Interviewer: A tyrosine stands out on a helix of this target, N-acetylmuramoyl-L-alanine amidase, with loops forming the rest of the site. We begin with a 70-residue helical minibinder.

Target: MRTIKYIVLHCTATVQHAKVENIIKYWRNVLKWKSNGYHFIIESSGKVHNITPIENVANGVAGYNSASIHISYIGGIDKNGKALDNRTPEQIEAQKQLIRTLTKQFPNAEIKGHRDFPNVRKDCPSFDVKSWLKTWLK

Starting binder: DDASITEADVRAAFKGLPKGHREFFREQLENGYLPELKSLVRVLRNAAPNMRMDVLGYFYKLIMNLKDAQ

Computed backbone of the complex, before any changes:
Amino acid sequence: MRTIKYIVLHCTATVQHAKVENIIKYWRNVLKWKSNGYHFIIESSGKVHNITPIENVANGVAGYNSASIHISYIGGIDKNGKALDNRTPEQIEAQKQLIRTLTKQFPNAEIKGHRDFPNVRKDCPSFDVKSWLKTWLK
Amino acid sequence: DDASITEADVRAAFKGLPKGHREFFREQLENGYLPELKSLVRVLRNAAPNMRMDVLGYFYKLIMNLKDAQ
């Protein structure tokens, strides 16, 4: 098992009903990536897809991927290109469950958002991860 | 909304896109997605530079979802 330093939260920057297969096709067919961008994708229903085994690297944050696990919710942007925290209650609960599970396995991993990394100028995941964690994570 | 965006504006905007996005969106113009492509141009004009790639990905997946719904 590779050493995990970060549990990274993302949004897909899509409509909330985007299909997981079209997100994967975007990486493969348009960006020409050989690997997926995330380990987990959470549908608006709360359904979780594990699209990359955690022992494998996914391309979520350049320069940090070898030590990261990437969790993404489908959504995070409005139709006008503005960041929006549009997580459903089901997605929020799925995020909490994944974080609880992964922090048991990787107790020293830091939980942070994509935008919280150095040299990242994106708004992803469209909410303040640190503030959110304080509301429920001890 | 901004002022009216024409099909000519859409075609001109393709020149500024990365190759994969340009090829995909040009194809979708031929497939009848002009309204969505006008929205893409409007949103790109108003997007912060750091959001441009997210906007491009958004419209790719939007159009793919519309195609799947047919």

Designer: That is the target's Tyr26. All structures and outcomes here are computed predictions, not measurements. Each variant is compared with the parent, the best design so far.

Interviewer: Binder Asp68 forms a salt bridge with target Lys19 and a hydrogen bond with Asn22, near the like-charged Glu21. How do you rate p.Asp68Glu?

Designer: Harmful to predicted binding. The variant cannot be placed with confidence, so its contacts offer no explanation.

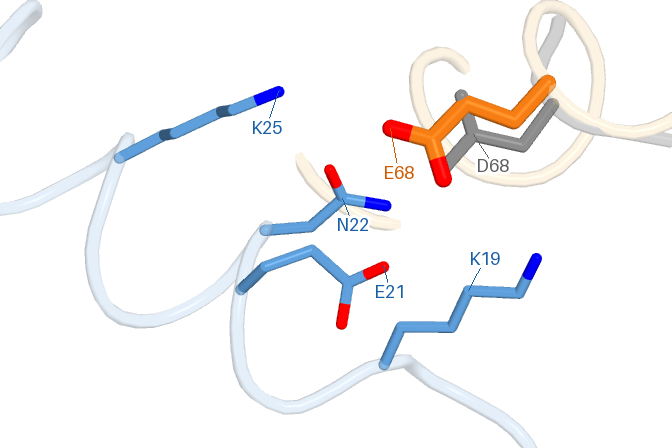
Close-up of p.Asp68Glu, with the old side chain gray, the new one orange, and target Lys19, Glu21, Asn22 and Lys25 blue. In every panel, a dashed line is a polar contact in that particular model; the discussion ignores those that don't recur across predictions.

Interviewer: Binder Met53 grazes target Tyr26 and Leu31, while binder Asp54 pairs with target Lys122. Is binding up, down or flat after p.Met53Phe + p.Asp54Tyr?

Designer: Down, in the prediction. Phe53 rests against target Leu31 and Tyr54 against target Ala13, but the salt bridge is gone. That may be the cost, though neither mutation is isolated.

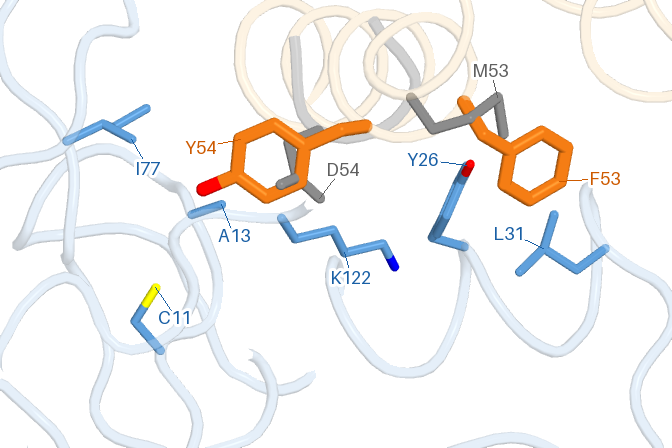
The p.Met53Phe + p.Asp54Tyr mutations with target Ala13, Tyr26, Leu31 and Lys122.

Interviewer: Binder Arg26, in helix 2, and Ala48, in a loop, make no lasting target contact. Briefly, what does p.Arg26Glu + p.Ala48Asp do?

Designer: It improves predicted binding, and both mutations carry forward. Neither new residue engages the target. Added negative charge may suit this lysine-rich site, but their contributions cannot be separated.

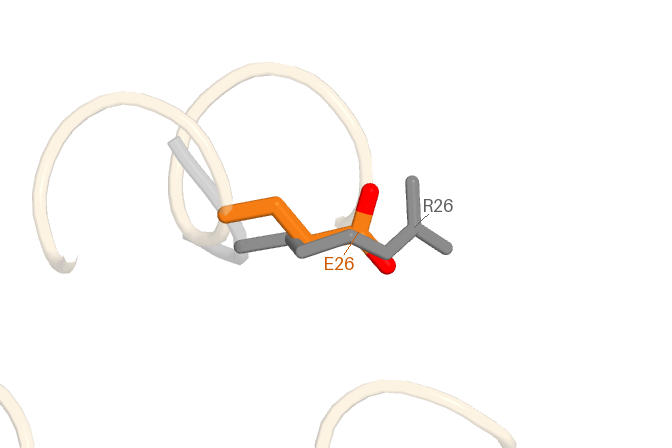
The p.Arg26Glu mutation, with no target residue close enough to draw.

Interviewer: Binder Lys38, in helix 3, also lacks a steady target partner. Describe the predicted consequence of p.Lys38Arg.

Designer: Improvement, so this becomes the parent. Arginine keeps the charge and makes no persistent target contact either, leaving the gain unexplained.

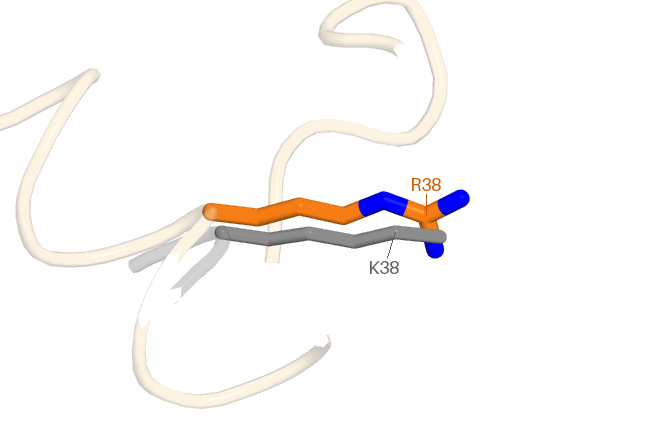
The p.Lys38Arg mutation, with no target residue within drawing range.

Interviewer: Binder Asn50, in helix 4, lies against target Arg121. Would p.Asn50Asp be a gain or a loss?

Designer: A large predicted loss. Asp50 adds a salt bridge to Arg121, but binder Arg42 and Val43 lose target Asn80, and binder Asp54 leaves target Ala13. The new pairing may pull the binder out of position.

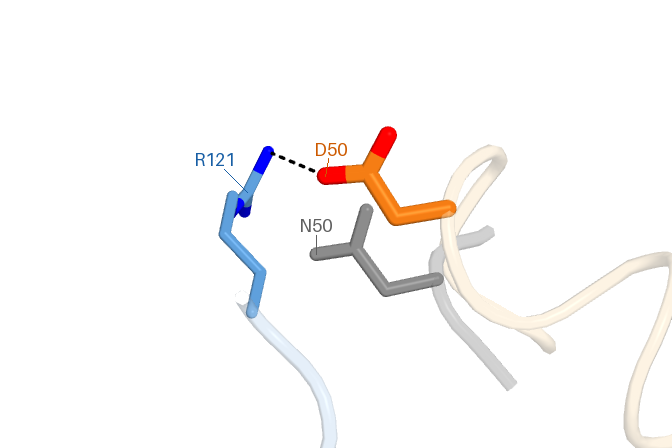
The p.Asn50Asp mutation beside target Arg121.

Interviewer: Binder Tyr58, midway along helix 4, spans target Thr14, Val15, Ile77, Asp78 and Lys79. Is p.Tyr58Arg predicted to bind more strongly?

Designer: No, it appears to bind much more weakly. Arginine trades that packing for a hydrogen bond to the target's Gly81 backbone, and the contacts with target Asn80 disappear. A flexible, charged chain probably fits poorly between these loops.

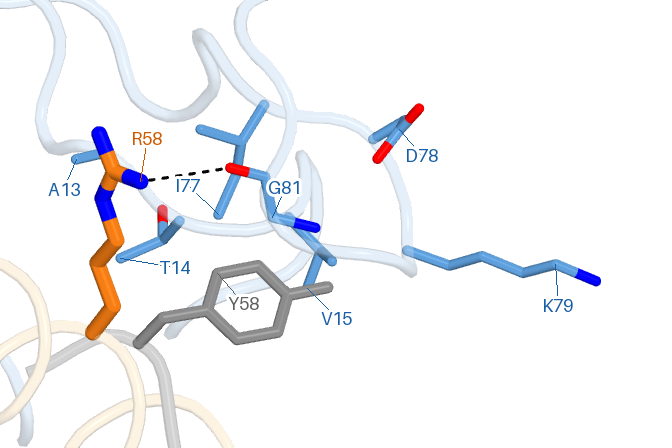
The p.Tyr58Arg mutation with target Thr14, Val15, Ile77, Lys79 and Gly81.

Interviewer: Binder Val43, in helix 3, sits against target Asn80. How do you rate p.Val43Thr?

Designer: Very harmful, by prediction. Threonine only brushes target Asn80 and Gly81. It is about valine's size, so replacing a methyl with a hydroxyl probably spoils a small nonpolar contact.

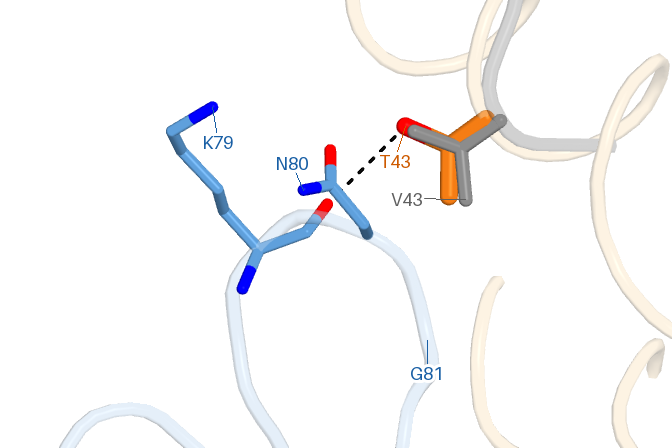
The p.Val43Thr mutation near target Lys79, Asn80 and Gly81.

Interviewer: Binder Lys61, in helix 4, touches target Thr14, Ile23 and Tyr26. Up, down or flat after p.Lys61Trp?

Designer: Predicted binding is sharply down. Tryptophan keeps those partners and adds target Thr12, Ala13 and Asn22, hydrogen bonding to the Asn22 backbone. Despite that, its bulk may keep the helix from seating well.

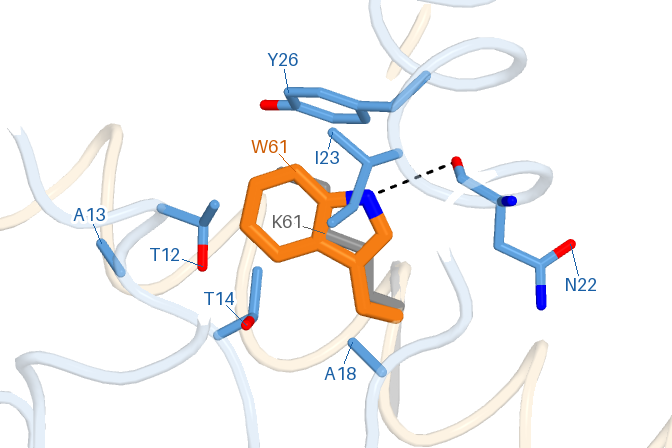
The p.Lys61Trp mutation among target Thr12, Ala13, Thr14, Asn22, Ile23 and Tyr26.

Interviewer: Back to binder Tyr58, bridging the target's Thr14 and Ile77 loops. Briefly, p.Tyr58His and binding?

Designer: It greatly impairs modelled binding. Histidine retains only target Ile77, and the hold on target Asn80 goes again. Losing Thr14 and Val15, as arginine does, may be the shared problem.

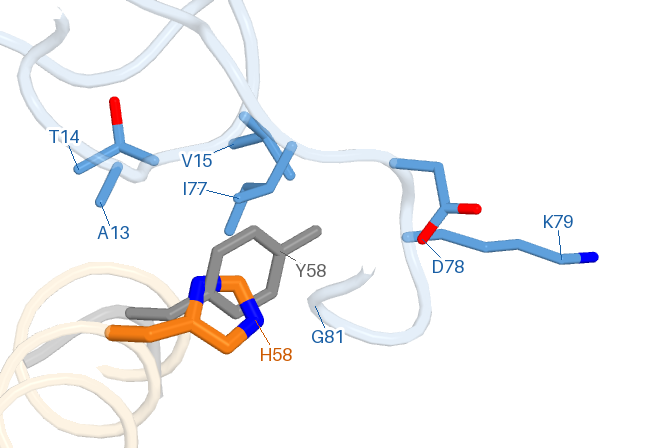
The p.Tyr58His mutation with target Thr14, Val15, Ile77, Asp78 and Lys79.

Interviewer: Binder Met51, in helix 4, leans on target Lys122. A verdict on the predicted effect of p.Met51Arg?

Designer: Decline, and a steep one. Arginine instead touches target Lys82 and hydrogen bonds to the Gly81 backbone. A positive charge is plausibly unwelcome beside Lys122, where neutral methionine can pack.

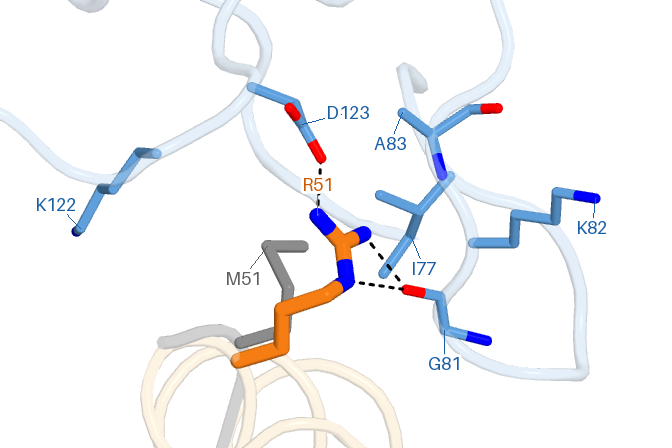
The p.Met51Arg mutation with target Gly81, Lys82 and Lys122.

Interviewer: In this parent, binder Asp68 hydrogen bonds to target Asn22. Is p.Asp68His a gain or a loss?

Designer: A predicted loss. Histidine switches to target Glu21, touching it and forming a hydrogen bond. Since glutamate also falls short, a short acidic side chain may meet Asn22 best.

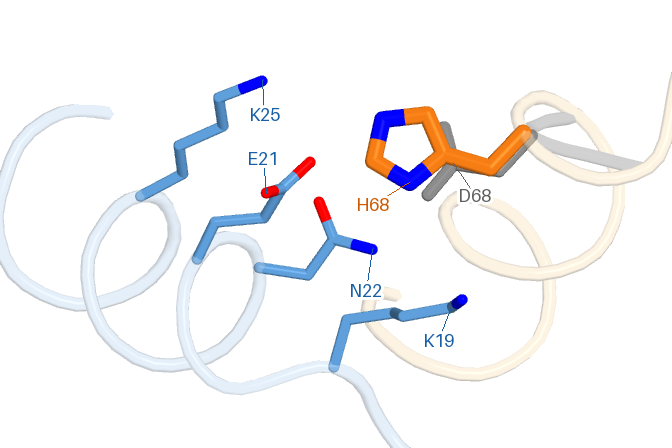
The p.Asp68His mutation beside target Lys19, Glu21 and Asn22.

Interviewer: Binder Asp54 touches target Ala13 and forms its salt bridge with Lys122. Is p.Asp54Gly predicted to bind more strongly?

Designer: No, far more weakly, and no reliable bound arrangement emerges. Glycine removes the carboxylate and tends to loosen helices, either of which could be responsible.

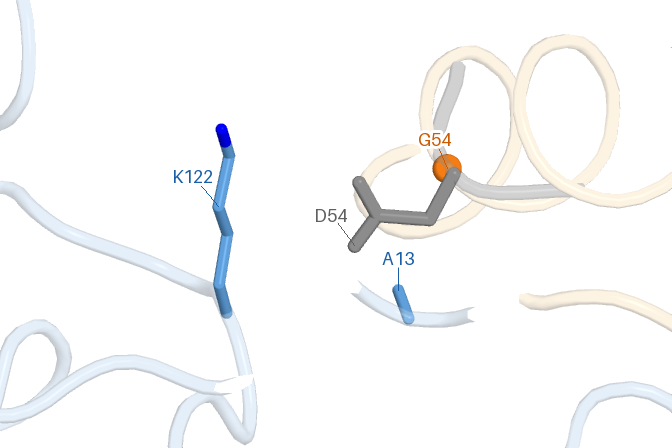
The p.Asp54Gly mutation with target Ala13 and Lys122.

Interviewer: Binder Lys61 still lies against target Thr14, Ile23 and Tyr26. How do you rate p.Lys61Asn?

Designer: Beneficial to predicted binding, and it joins the parent. Asparagine nestles against target Thr14 and Ala18. Taken with tryptophan's result, this suggests that a compact, neutral side chain fits better here.

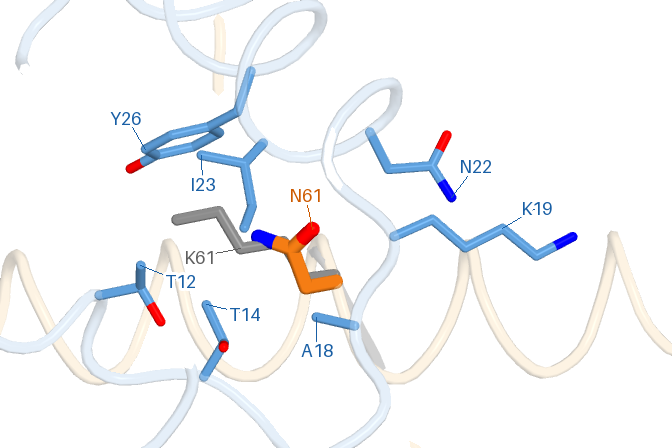
The p.Lys61Asn mutation among target Thr14, Ala18, Ile23 and Tyr26.

Interviewer: Binder Phe59, in helix 4, just skims target Lys79. Up, down or flat after p.Phe59Leu?

Designer: Down, as computed. Leucine has no consistent target contact. So little contact is lost that the ring may matter more for supporting the binder's own fold.

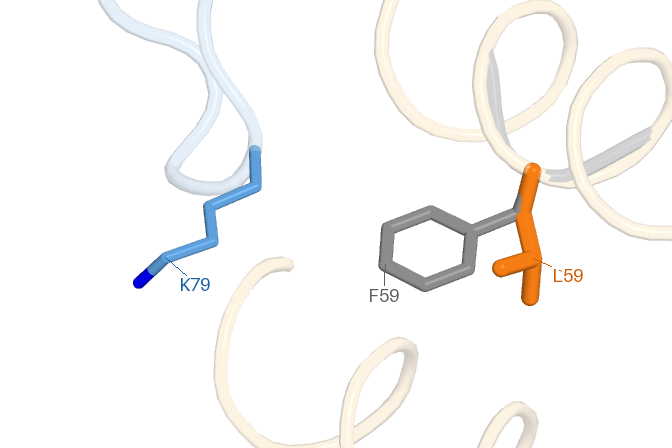
The p.Phe59Leu mutation near target Lys79.

Interviewer: Binder Gly57, on the same helix, hardly reaches target Tyr26. Briefly, what does p.Gly57Ser do?

Designer: It has essentially no predicted effect, so the parent stays. Serine meets Tyr26 and hydrogen bonds to the target's Ala13 backbone, while binder Met51 gains target Ile77 and Ala83. There seems to be room for a small side chain, without any net benefit.

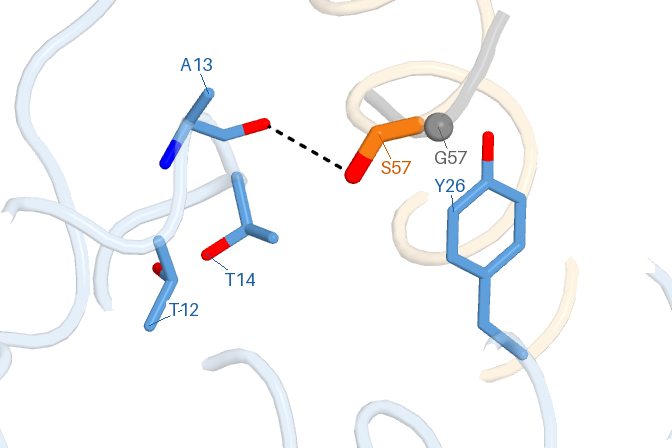
The p.Gly57Ser mutation with target Ala13 and Tyr26.

Interviewer: Binder Tyr58 still covers target Thr14, Val15 and Ile77 through Lys79. The predicted consequence of p.Tyr58Asn?

Designer: None, or near enough, and tyrosine stays. Asparagine touches Thr14 and hydrogen bonds to the Val15 backbone, while binder Met51 picks up Ile77. Holding Thr14 and Val15 may distinguish it from arginine and histidine, although their parent had Lys61 and this one has Asn61.

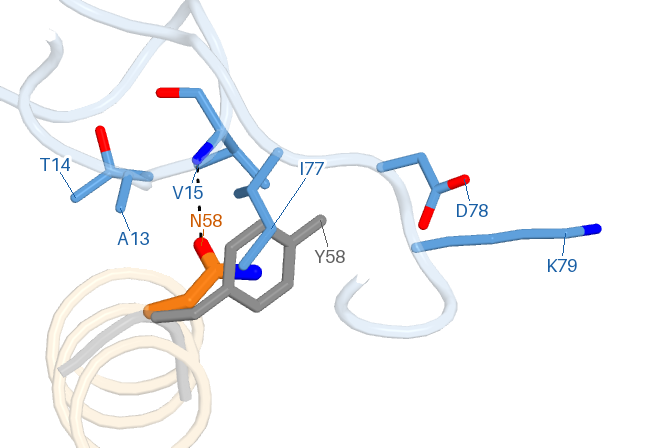
The p.Tyr58Asn mutation with target Thr14, Val15, Ile77, Asp78 and Lys79.

Interviewer: Binder His21, in helix 2, contacts target Tyr26 and Val30, hydrogen bonding to the tyrosine. Would p.His21Phe be a gain or a loss?

Designer: A loss in expected binding. Phenylalanine keeps both neighbors and adds target Leu31, but cannot make the hydrogen bond, which seems worth more than the extra nonpolar contact.

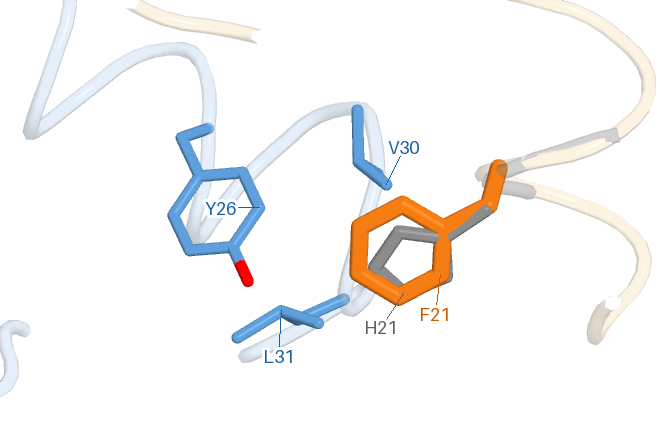
The p.His21Phe mutation beside target Tyr26, Val30 and Leu31.

Interviewer: In helix 4, binder Val55 grazes target Gly81, and binder Tyr60 rests on target Tyr26 and Val30. How do you rate p.Val55His + p.Tyr60Phe?

Designer: Harmful, the prediction suggests. His55 presses against Gly81, while Phe60 keeps the tyrosine's partners and adds target Lys25. These contacts alone do not reveal which mutation costs more.

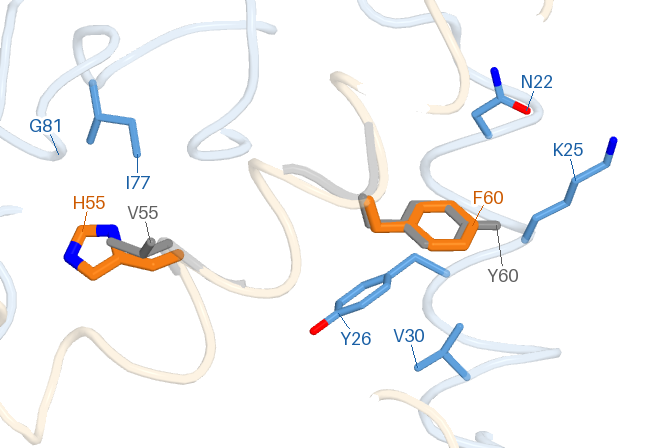
The p.Val55His + p.Tyr60Phe mutations with target Lys25, Tyr26, Val30 and Gly81.

Interviewer: Take p.Tyr60Phe alone, changing that same ring against target Tyr26 and Val30. Is it predicted to bind more strongly?

Designer: No, it appears comparable and is not kept. Phenylalanine again touches target Lys25, Tyr26 and Val30, so the hydroxyl looks dispensable. That points to p.Val55His in the paired decline, perhaps through crowding at target Gly81.

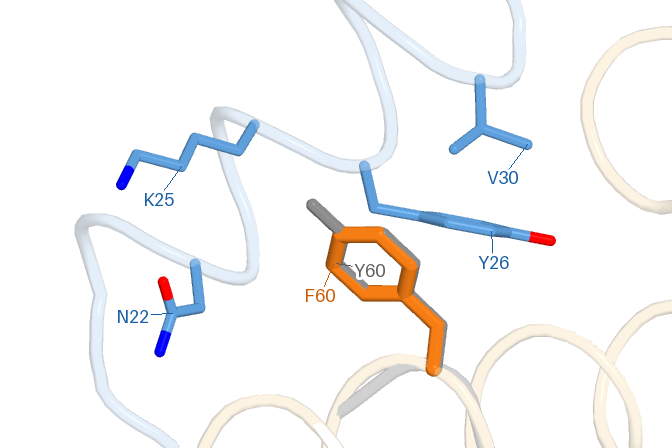
The p.Tyr60Phe mutation with target Asn22, Lys25, Tyr26 and Val30.

Interviewer: Which design is best overall?

Designer: The one carrying p.Arg26Glu + p.Lys38Arg + p.Ala48Asp + p.Lys61Asn. Its predicted binding is far better than the starting design's, and its interface is modelled with confidence.

Final binder: DDASITEADVRAAFKGLPKGHREFFEEQLENGYLPELRSLVRVLRNADPNMRMDVLGYFYNLIMNLKDAQ

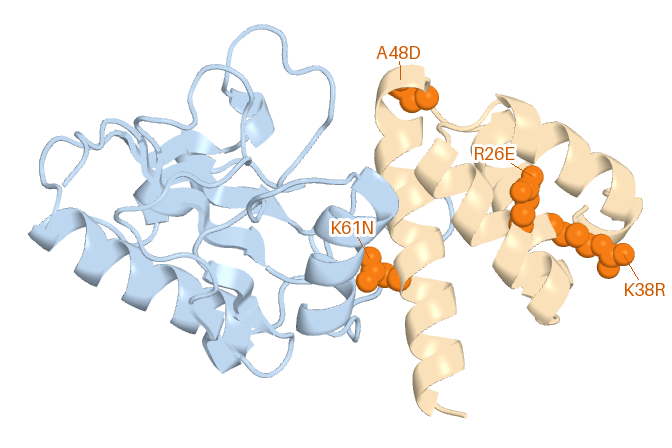
The final complex, with the target pale blue, the binder pale orange and the side chains that differ from the start as orange spheres.

Interviewer: What does this target want from a binder?

Designer: The predictions favor an interface carried mainly by binder helix 4. At one end, neutral Asn50 and Met51 lie against target Arg121 and Lys122, and acidic Asp54 pairs with that lysine. In the middle, position 58 does best holding target Thr14 and Val15, with tyrosine or, alongside Asn61, asparagine. Position 61 prefers compact asparagine, and position 68 a short acid near target Lys19 and Asn22. Binder Leu62, Met64 and Asn65 also make contact, but no variant probes them.

Around target Tyr26, the predictions favor a hydrogen-bonding histidine at binder position 21 and accept either tyrosine or phenylalanine at 60. At target Asn80, they favor the binder's nonpolar Val43, with Arg42 supplying a hydrogen bond. Elsewhere in the binder, they prefer Phe59, Arg38, and Glu26 together with Asp48.

They disfavor great bulk at binder position 61, arginine at 51 or 58, histidine at 58 and probably 55, threonine at 43, aspartate at 50, and giving up the aspartates at 54 and 68. A new salt bridge or a broader contact is not enough by itself to improve predicted binding.